Mutations in a minibinder designed against dihydrofolate reductase

The target was dihydrofolate reductase from the FCB group: MKISLIAALNEQHVIGRAGGMPWHYKADMQHFMSTTMGAPCVMGRKTYESFPRRPLPGRLNLVLTRQEQYELAEGALRFDDLDGALEHCRNLPCETVYICGGQGVYEQALTVANQLILTHVPDVVDDGDTYFPVWSAEEWKIVDVREEDGLRYLTYERVTSISS

The starting binder was: MKEKLEYFLKEAKKKFEKYDQMLLFDIQNFRREHGGSGEDNKEKFREFLEENLEEYKKQFKEDVKKIKKEVEKQ

Backbone model:
């Protein structure tokens, strides 16, 4: 099972401002919706709440929160932590699980992820309050680069000397 | 034949749901950028909706054509 982080970030590593994205690129939104369609998506509570309609259609939404009585839309699942959500996904007939944010979930998932799918946006955000974690260029190699509509879509794969 | 039709309908439904959600993201962003109320925002909102809906209808038609070609190759 591949664990893939998907995000849009700027050069400052900003991913959020005041509970939402500080930009709106249709091309990036289409990329996100198309890439994650039909696959399990793991996200934090605040990310889930930021969607205009919940759950995201056409994919299993796995929401991380310790609030056992948190109300989820029909078809979404709640897990206490990332490990529980990932274990559930290992029992599914899926090739890839997408980690959709926010900052805390990305930070945890980066340690176990195999792939990063990052949209680099040119925006400068002075009042960003949520950031994508720094990754090591020695641990991650770029395997795809696409530029379109002023955005750069980079796919990274983990390079590990421990794999056997 | 029933399997081909079921596949087509399932894939077309996924595309429809994608564009529906994208439109909702567009509306959410419009409200964030054009906060407040008034008659000026009503006309801007109508124009915004018409442009975005037409764009997604066009993209959806193209996606359905691609799915149809996939089914016909089988």
């Amino acid at each position: 099972m591949k664990i893939s982080l998907i995000a849009a970030l700027n050069e400052q590593h900003v991913i959020g401002r005041a509970g939402g994205m500080p930009w709106h690129y249709k091309a990036d939104m289409q990329h996100f919706m198309s890439t994650t369609m039909g696959a399990p998506c793991v996200m934090g509570r605040k990310t889930y709440e930021s969607f205009p309609r919940r759950p995201l259609p056409g994919r299993l939404n796995l929401v991380l929160t310790r609030q056992e009585q948190y109300e989820l839309a029909e078809g979404a699942l709640r897990f206490d932590d990332l490990d529980g959500a990932l274990e559930h996904c290992r029992n599914l007939p899926c090739e890839t699980v997408y980690i959709c944010g926010g900052q805390g979930v990305y930070e945890q998932a980066l340690t176990v992820a195999n792939q990063l799918i990052l949209t680099h946006v040119p925006d400068v955000v002075d009042d960003g309050d949520t950031y994508f974690p720094v990754w090591s260029a020695e641990e991650w190699k770029i395997v795809d680069v696409r530029e379109e509509d002023g955005l750069r879509y980079l796919t990274y794969e983990r390079v590990t000397s421990i794999s056997s | 034949m029933k399997e081909k039709l079921e596949y087509f309908l399932k894939e077309a439904k996924k595309k429809f749901e994608k564009y529906d959600q994208m439109l909702l993201f567009d509306i959410q962003n419009f409200r964030r950028e054009h906060g407040g109320s008034g008659e000026d925002n009503k006309e801007k909102f109508r124009e915004f909706l018409e442009e975005n809906l037409e764009e997604y209808k066009k993209q959806f038609k193209e996606d359905v054509k691609k799915i149809k070609k996939e089914v016909e190759k089988q």

All structures and effects on binding were computed, not measured in experiments.

In trial 1, introducing tyrosine in place of Leu24, tryptophan in place of Gln28 and arginine in place of Tyr56 into the binder greatly decreased its predicted affinity. Leu24 had rested against target Pro52 and Arg53, Gln28 had hydrogen-bonded to the backbone of target Ser50, and Tyr56 had grazed target Lys26. The variant could not be placed reliably, so crowding by the larger rings was only a possible cause.

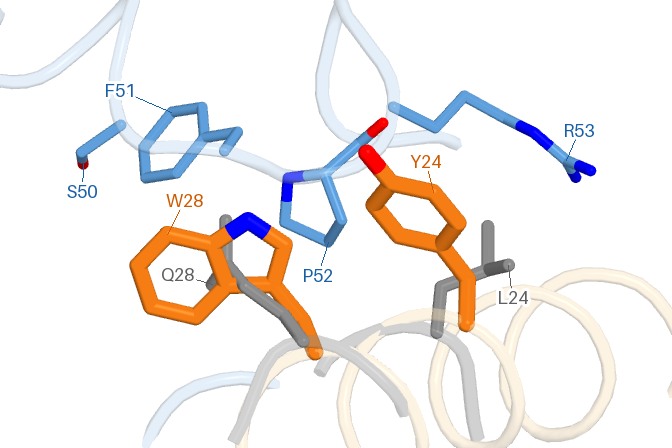
Tryptophan in place of Gln28 and tyrosine in place of Leu24, overlaid on the earlier pose near target Ser50 to Arg53, with old side chains gray, new ones orange and target residues blue. In every panel, a dashed line is a polar contact in that particular model; some don't hold up in repeat predictions, and the text doesn't count them.

In trial 2, methionine in place of Leu24, leucine in place of Phe25 and arginine in place of Glu55 left the binder's modelled hold much looser. Its position became uncertain. Leucine may have underfilled the hydrophobic patch of target Met29, Phe51, Pro52 and Leu56, while arginine reversed a charge that had paired with target Lys26.

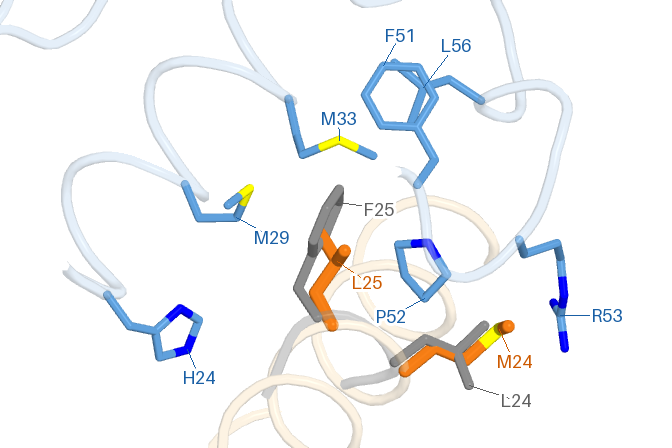
Leucine in place of Phe25 and methionine in place of Leu24, overlaid on the earlier pose near target Met29, Phe51 and Pro52.

With histidine in place of Glu17 and aspartate in place of Glu55, the trial 3 binder was expected to fall far short of the running best. Glu17 had lain against target Pro57. The shorter aspartate might have reached target Lys26 less easily, but no dependable structure emerged to show this.

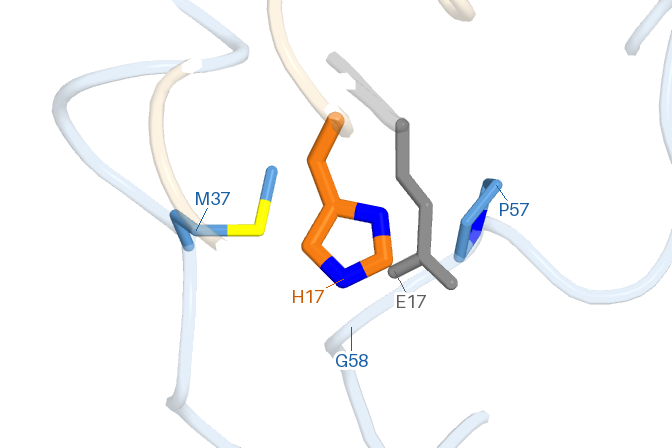
Histidine in place of Glu17, near target Met37, Pro57 and Gly58.

Trial 4 considered tyrosine in place of Leu24 and alanine in place of Gln59, which sharply worsened computed binding. Alanine could not reproduce the hydrogen bond from Gln59 to target Gln30, and tyrosine may have fitted poorly beside target Pro52. The new contacts remained unresolved.

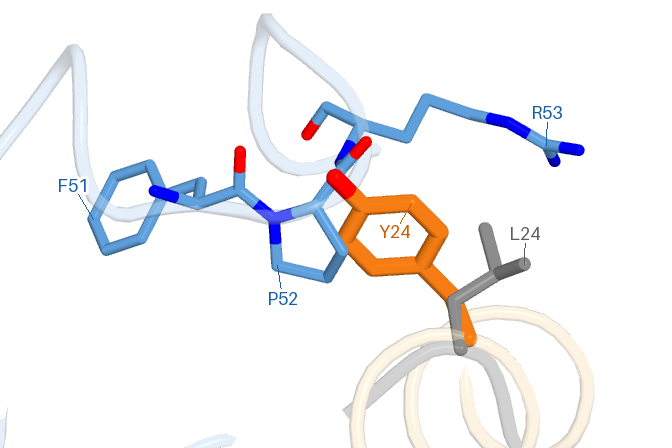
Tyrosine in place of Leu24, overlaid on the earlier pose near target Pro52 and Arg53.

In trial 5, histidine in place of Lys18 and isoleucine in place of Met22 appeared to compromise predicted binding. Lys18 had met target Met33 and Ser34, and Met22 had met target Met29 and Gln30. Stiffer side chains perhaps adapted less well to this target helix, although the variant's placement was unclear.

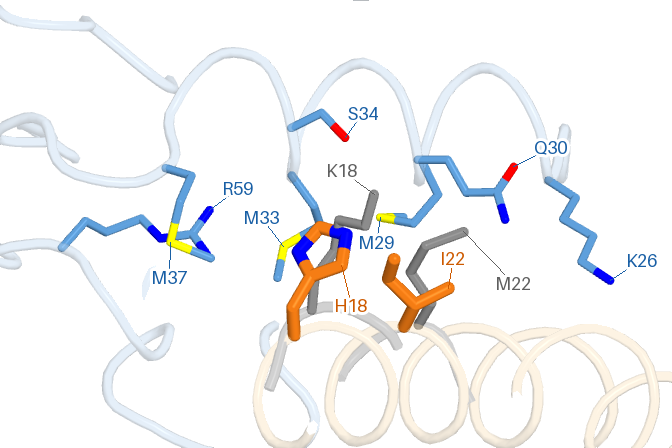
Histidine in place of Lys18 and isoleucine in place of Met22, near target Met29, Gln30, Met33 and Ser34.

According to the prediction, the trial 6 variant, with tryptophan in place of Gln28 and glutamate in place of Asn52, bound far worse than the running best. The original amides had hydrogen-bonded to target Ser50 and Lys26, respectively. Without a trustworthy model of the complex, the fate of those bonds was unknown.

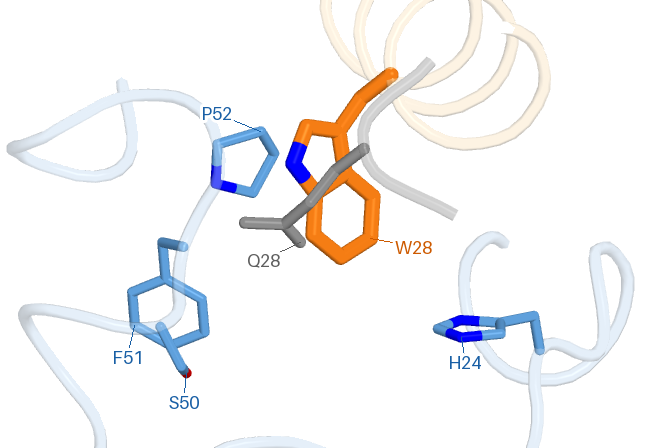
Tryptophan in place of Gln28, near target His24, Ser50 and Pro52.

In trial 7, introducing tryptophan in place of Phe25 and valine in place of Gln28 greatly lowered predicted affinity. No clear binding geometry resulted. Tryptophan enlarged the ring facing the target's hydrophobic patch, and valine lacked the amide that had bonded to target Ser50, but their effects could not be separated.

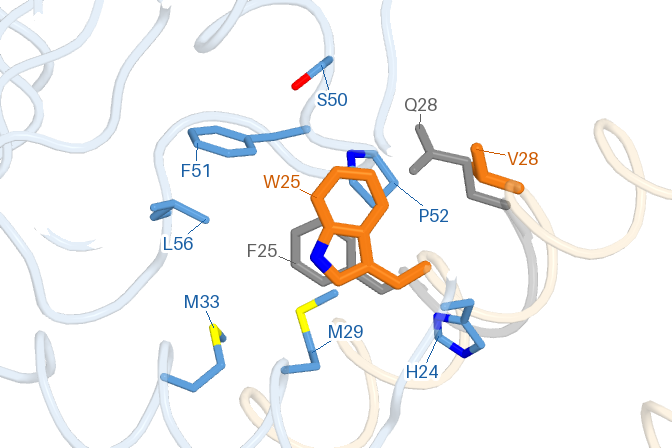
Tryptophan in place of Phe25 and valine in place of Gln28, near target Met29, Ser50, Phe51 and Pro52.

In trial 8, lysine in place of Met22, histidine in place of Gln28 and proline in place of Glu55 left the computed hold far weaker. The binder found no well-defined position. Plausible causes included a charge beside target Met29, a disturbed bond to target Ser50, and a proline that could distort the binder's second helix and could not pair with target Lys26.

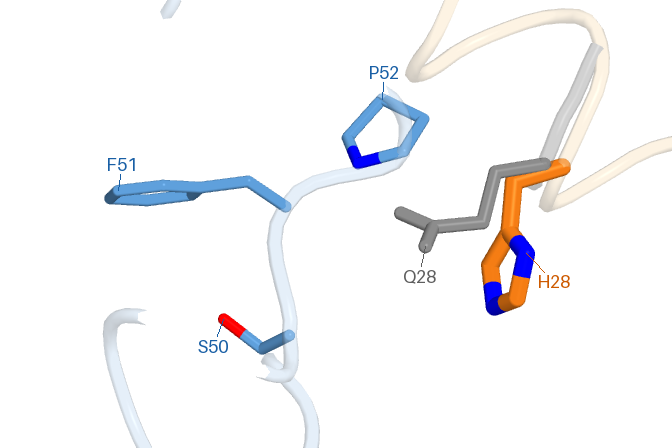
Histidine in place of Gln28, overlaid on the earlier pose near target Ser50, Phe51 and Pro52.

With isoleucine in place of Lys18 and histidine in place of Asn29, the trial 9 binder was predicted to outbind the running best, until then the starting design, by a wide margin. Ile18 gave up a hydrogen bond to target Ser34 but nestled against it and Met33, suggesting that this surface suited a nonpolar side chain. His29 kept the contact with target His24. Nearby, binder Gln21 moved its hydrogen bonding from the target's Arg53 backbone to its Pro57 backbone and Arg59. Both mutations were carried forward, with neither tested alone.

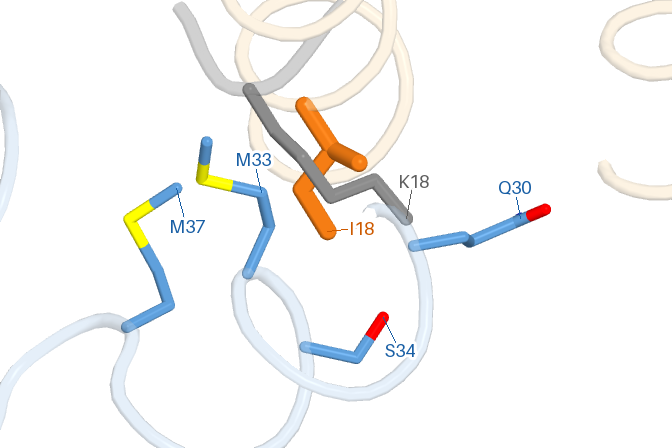
Isoleucine in place of Lys18, near target Met33, Ser34 and Met37.

Trial 10 considered isoleucine in place of Leu24 and proline in place of Glu55, which worsened modelled binding against the new running best. Ile24 still touched target Pro52 and Arg53, whereas Pro55 lost the contact with target Lys26. That loss, or helix strain from proline, may have contributed.

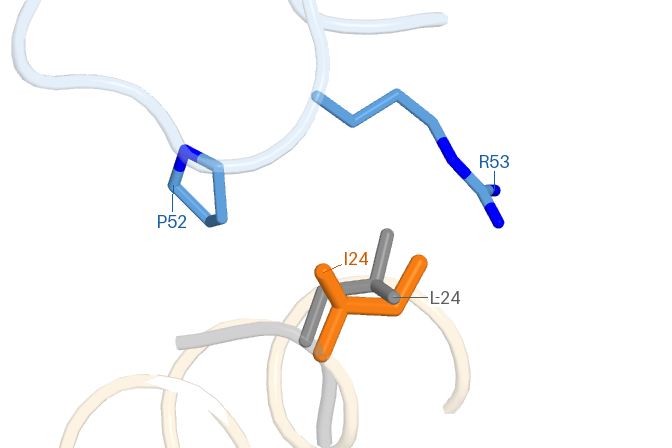
Isoleucine in place of Leu24, near target Pro52 and Arg53.

In trial 11, methionine in place of Ile18, tyrosine in place of His29 and isoleucine in place of Arg46 appeared to impair computed binding. Met18 retained target Met33 and Ser34 and added Gln30, Tyr29 stayed against target His24, and binder position 46 had no lasting target contact before or after. These contacts did not explain the decline.

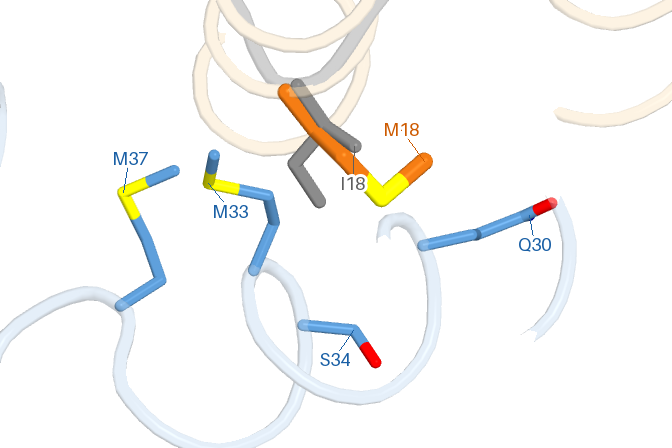
Methionine in place of Ile18, near target Gln30, Met33 and Ser34.

The trial 12 variant, with valine in place of Leu24 and asparagine in place of Asp26, was predicted to bind far worse than the running best. Val24 kept the same partners. Asn26 still hydrogen-bonded to target His24 but lost the salt bridge to target Lys26, which also lost its hydrogen bond with binder Tyr56. The missing charge probably mattered, although the smaller valine could have contributed.

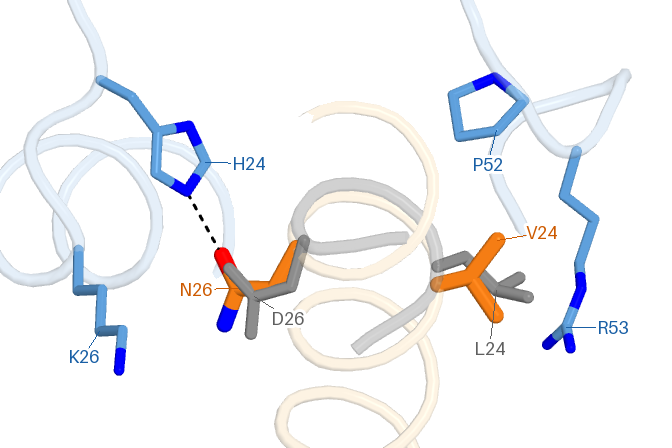
Valine in place of Leu24 and asparagine in place of Asp26, near target His24, Lys26, Pro52 and Arg53.

In trial 13, introducing tryptophan in place of Asp26, glutamate in place of Gln28 and alanine in place of Asn52 greatly reduced expected affinity. The complex could not be modelled with confidence. The mutations removed polar partners of target His24 and Lys26 and the amide facing target Ser50, which likely undermined the interface.

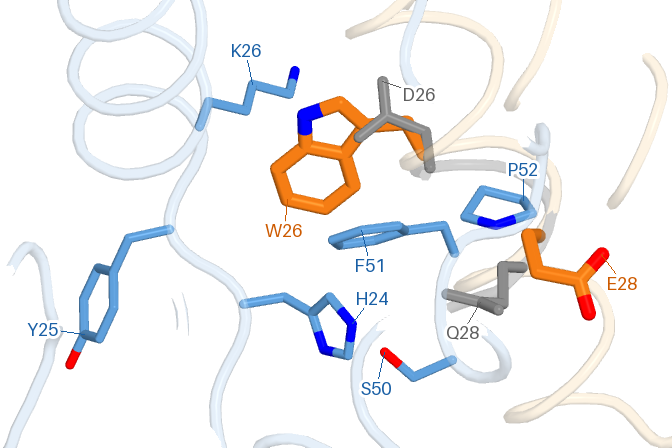
Tryptophan in place of Asp26 and glutamate in place of Gln28, near target His24, Lys26 and Ser50.

In trial 14, leucine in place of Glu17, glutamate in place of Asp20 and tryptophan in place of Phe25 left the predicted hold tighter. Whereas Glu17 had only brushed target Met37, Leu17 settled against target Pro57. Glu20, perhaps through its longer reach, restored a salt bridge to target Arg53 that Asp20 had made at the start but not in the running best. Trp25 kept the hydrophobic partners of phenylalanine and added target Phe32, hinting that the loss in trial 7 reflected the accompanying valine or the earlier background. Binder Gln21 returned to the backbone of target Arg53. All three mutations were carried forward.

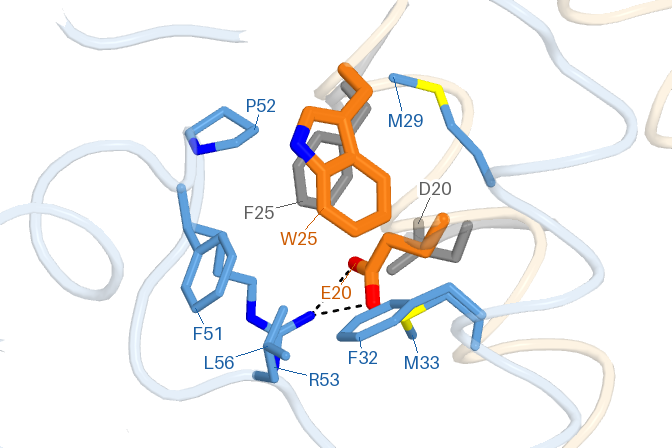
Tryptophan in place of Phe25 and glutamate in place of Asp20, near target Met29, Phe32, Phe51 and Arg53.

With glutamate in place of both Ile18 and Gln21, and glutamine in place of Asn52, the trial 15 binder was expected to underperform the running best severely. Glu21 exchanged its contacts with target Arg53 and Leu56 for a salt bridge to target Arg59, and Gln52 still bonded to target Lys26. Binder Glu18, Leu17 and Trp25 lost touch with target Met37, Pro57 and Phe32, respectively. Placing acids against the nonpolar target Met33 may have cost more than the salt bridge returned.

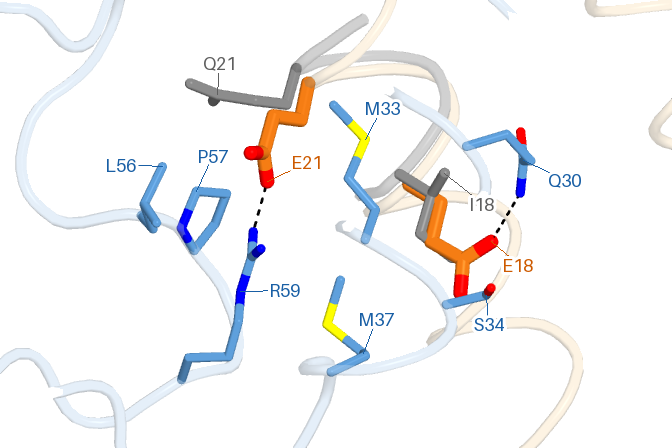
Glutamate in place of Gln21 and Ile18, near target Met33, Met37, Leu56 and Arg59.

Trial 16 considered methionine in place of Trp25 and arginine in place of Gln28, which greatly worsened predicted binding. Met25 retained target Met29 and Pro52 but lost Phe32, Met33, Phe51 and Leu56, consistent with a side chain too slender for the patch. Arg28 kept the backbone bond to target Ser50 but no longer lay against target Pro52.

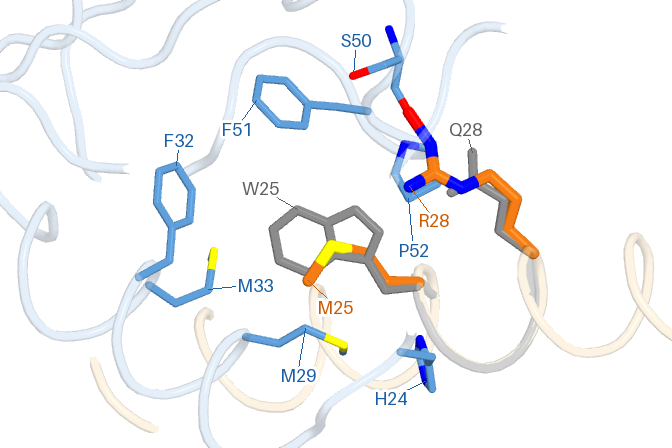
Methionine in place of Trp25 and arginine in place of Gln28, near target Met29, Phe32, Ser50 and Pro52.

The best design overall came from trial 14. It carried Leu17, Ile18, Glu20, Trp25 and His29, had a confidently modelled interface, and was predicted to bind far better than the starting binder.

Its sequence was: MKEKLEYFLKEAKKKFLIYEQMLLWDIQHFRREHGGSGEDNKEKFREFLEENLEEYKKQFKEDVKKIKKEVEKQ

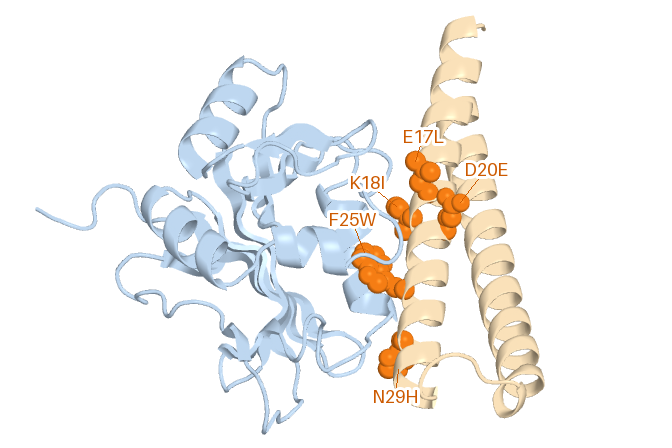
The final complex, with the target pale blue, the binder pale orange and side chains that differ from the start as orange spheres.

Because mutations were always combined, the preferences of single positions remained inferences. The predictions favored an interface carried mainly by the binder's first helix, with a large aromatic residue at position 25 against target Met29, Phe32, Met33, Phe51, Pro52 and Leu56. Around it, they favored aliphatic binder residues: Leu17 against target Pro57, Ile18 against target Met33 and Met37, and Leu24 against target Pro52. The preferred polar groups were acids at binder positions 20 and 26 for target Arg53 and Lys26, and glutamines at 21 and 28 for the target backbone at Arg53 and Ser50. Binder His29 against target His24, and binder Met22, Asn52 and Tyr56 around target Lys26, supported these contacts. The combinations to avoid, by the same predictions, included those that removed the ring at binder position 25 or the charge at 26, replaced Leu24 or Gln28, put acids at 18 and 21, or placed proline at 55.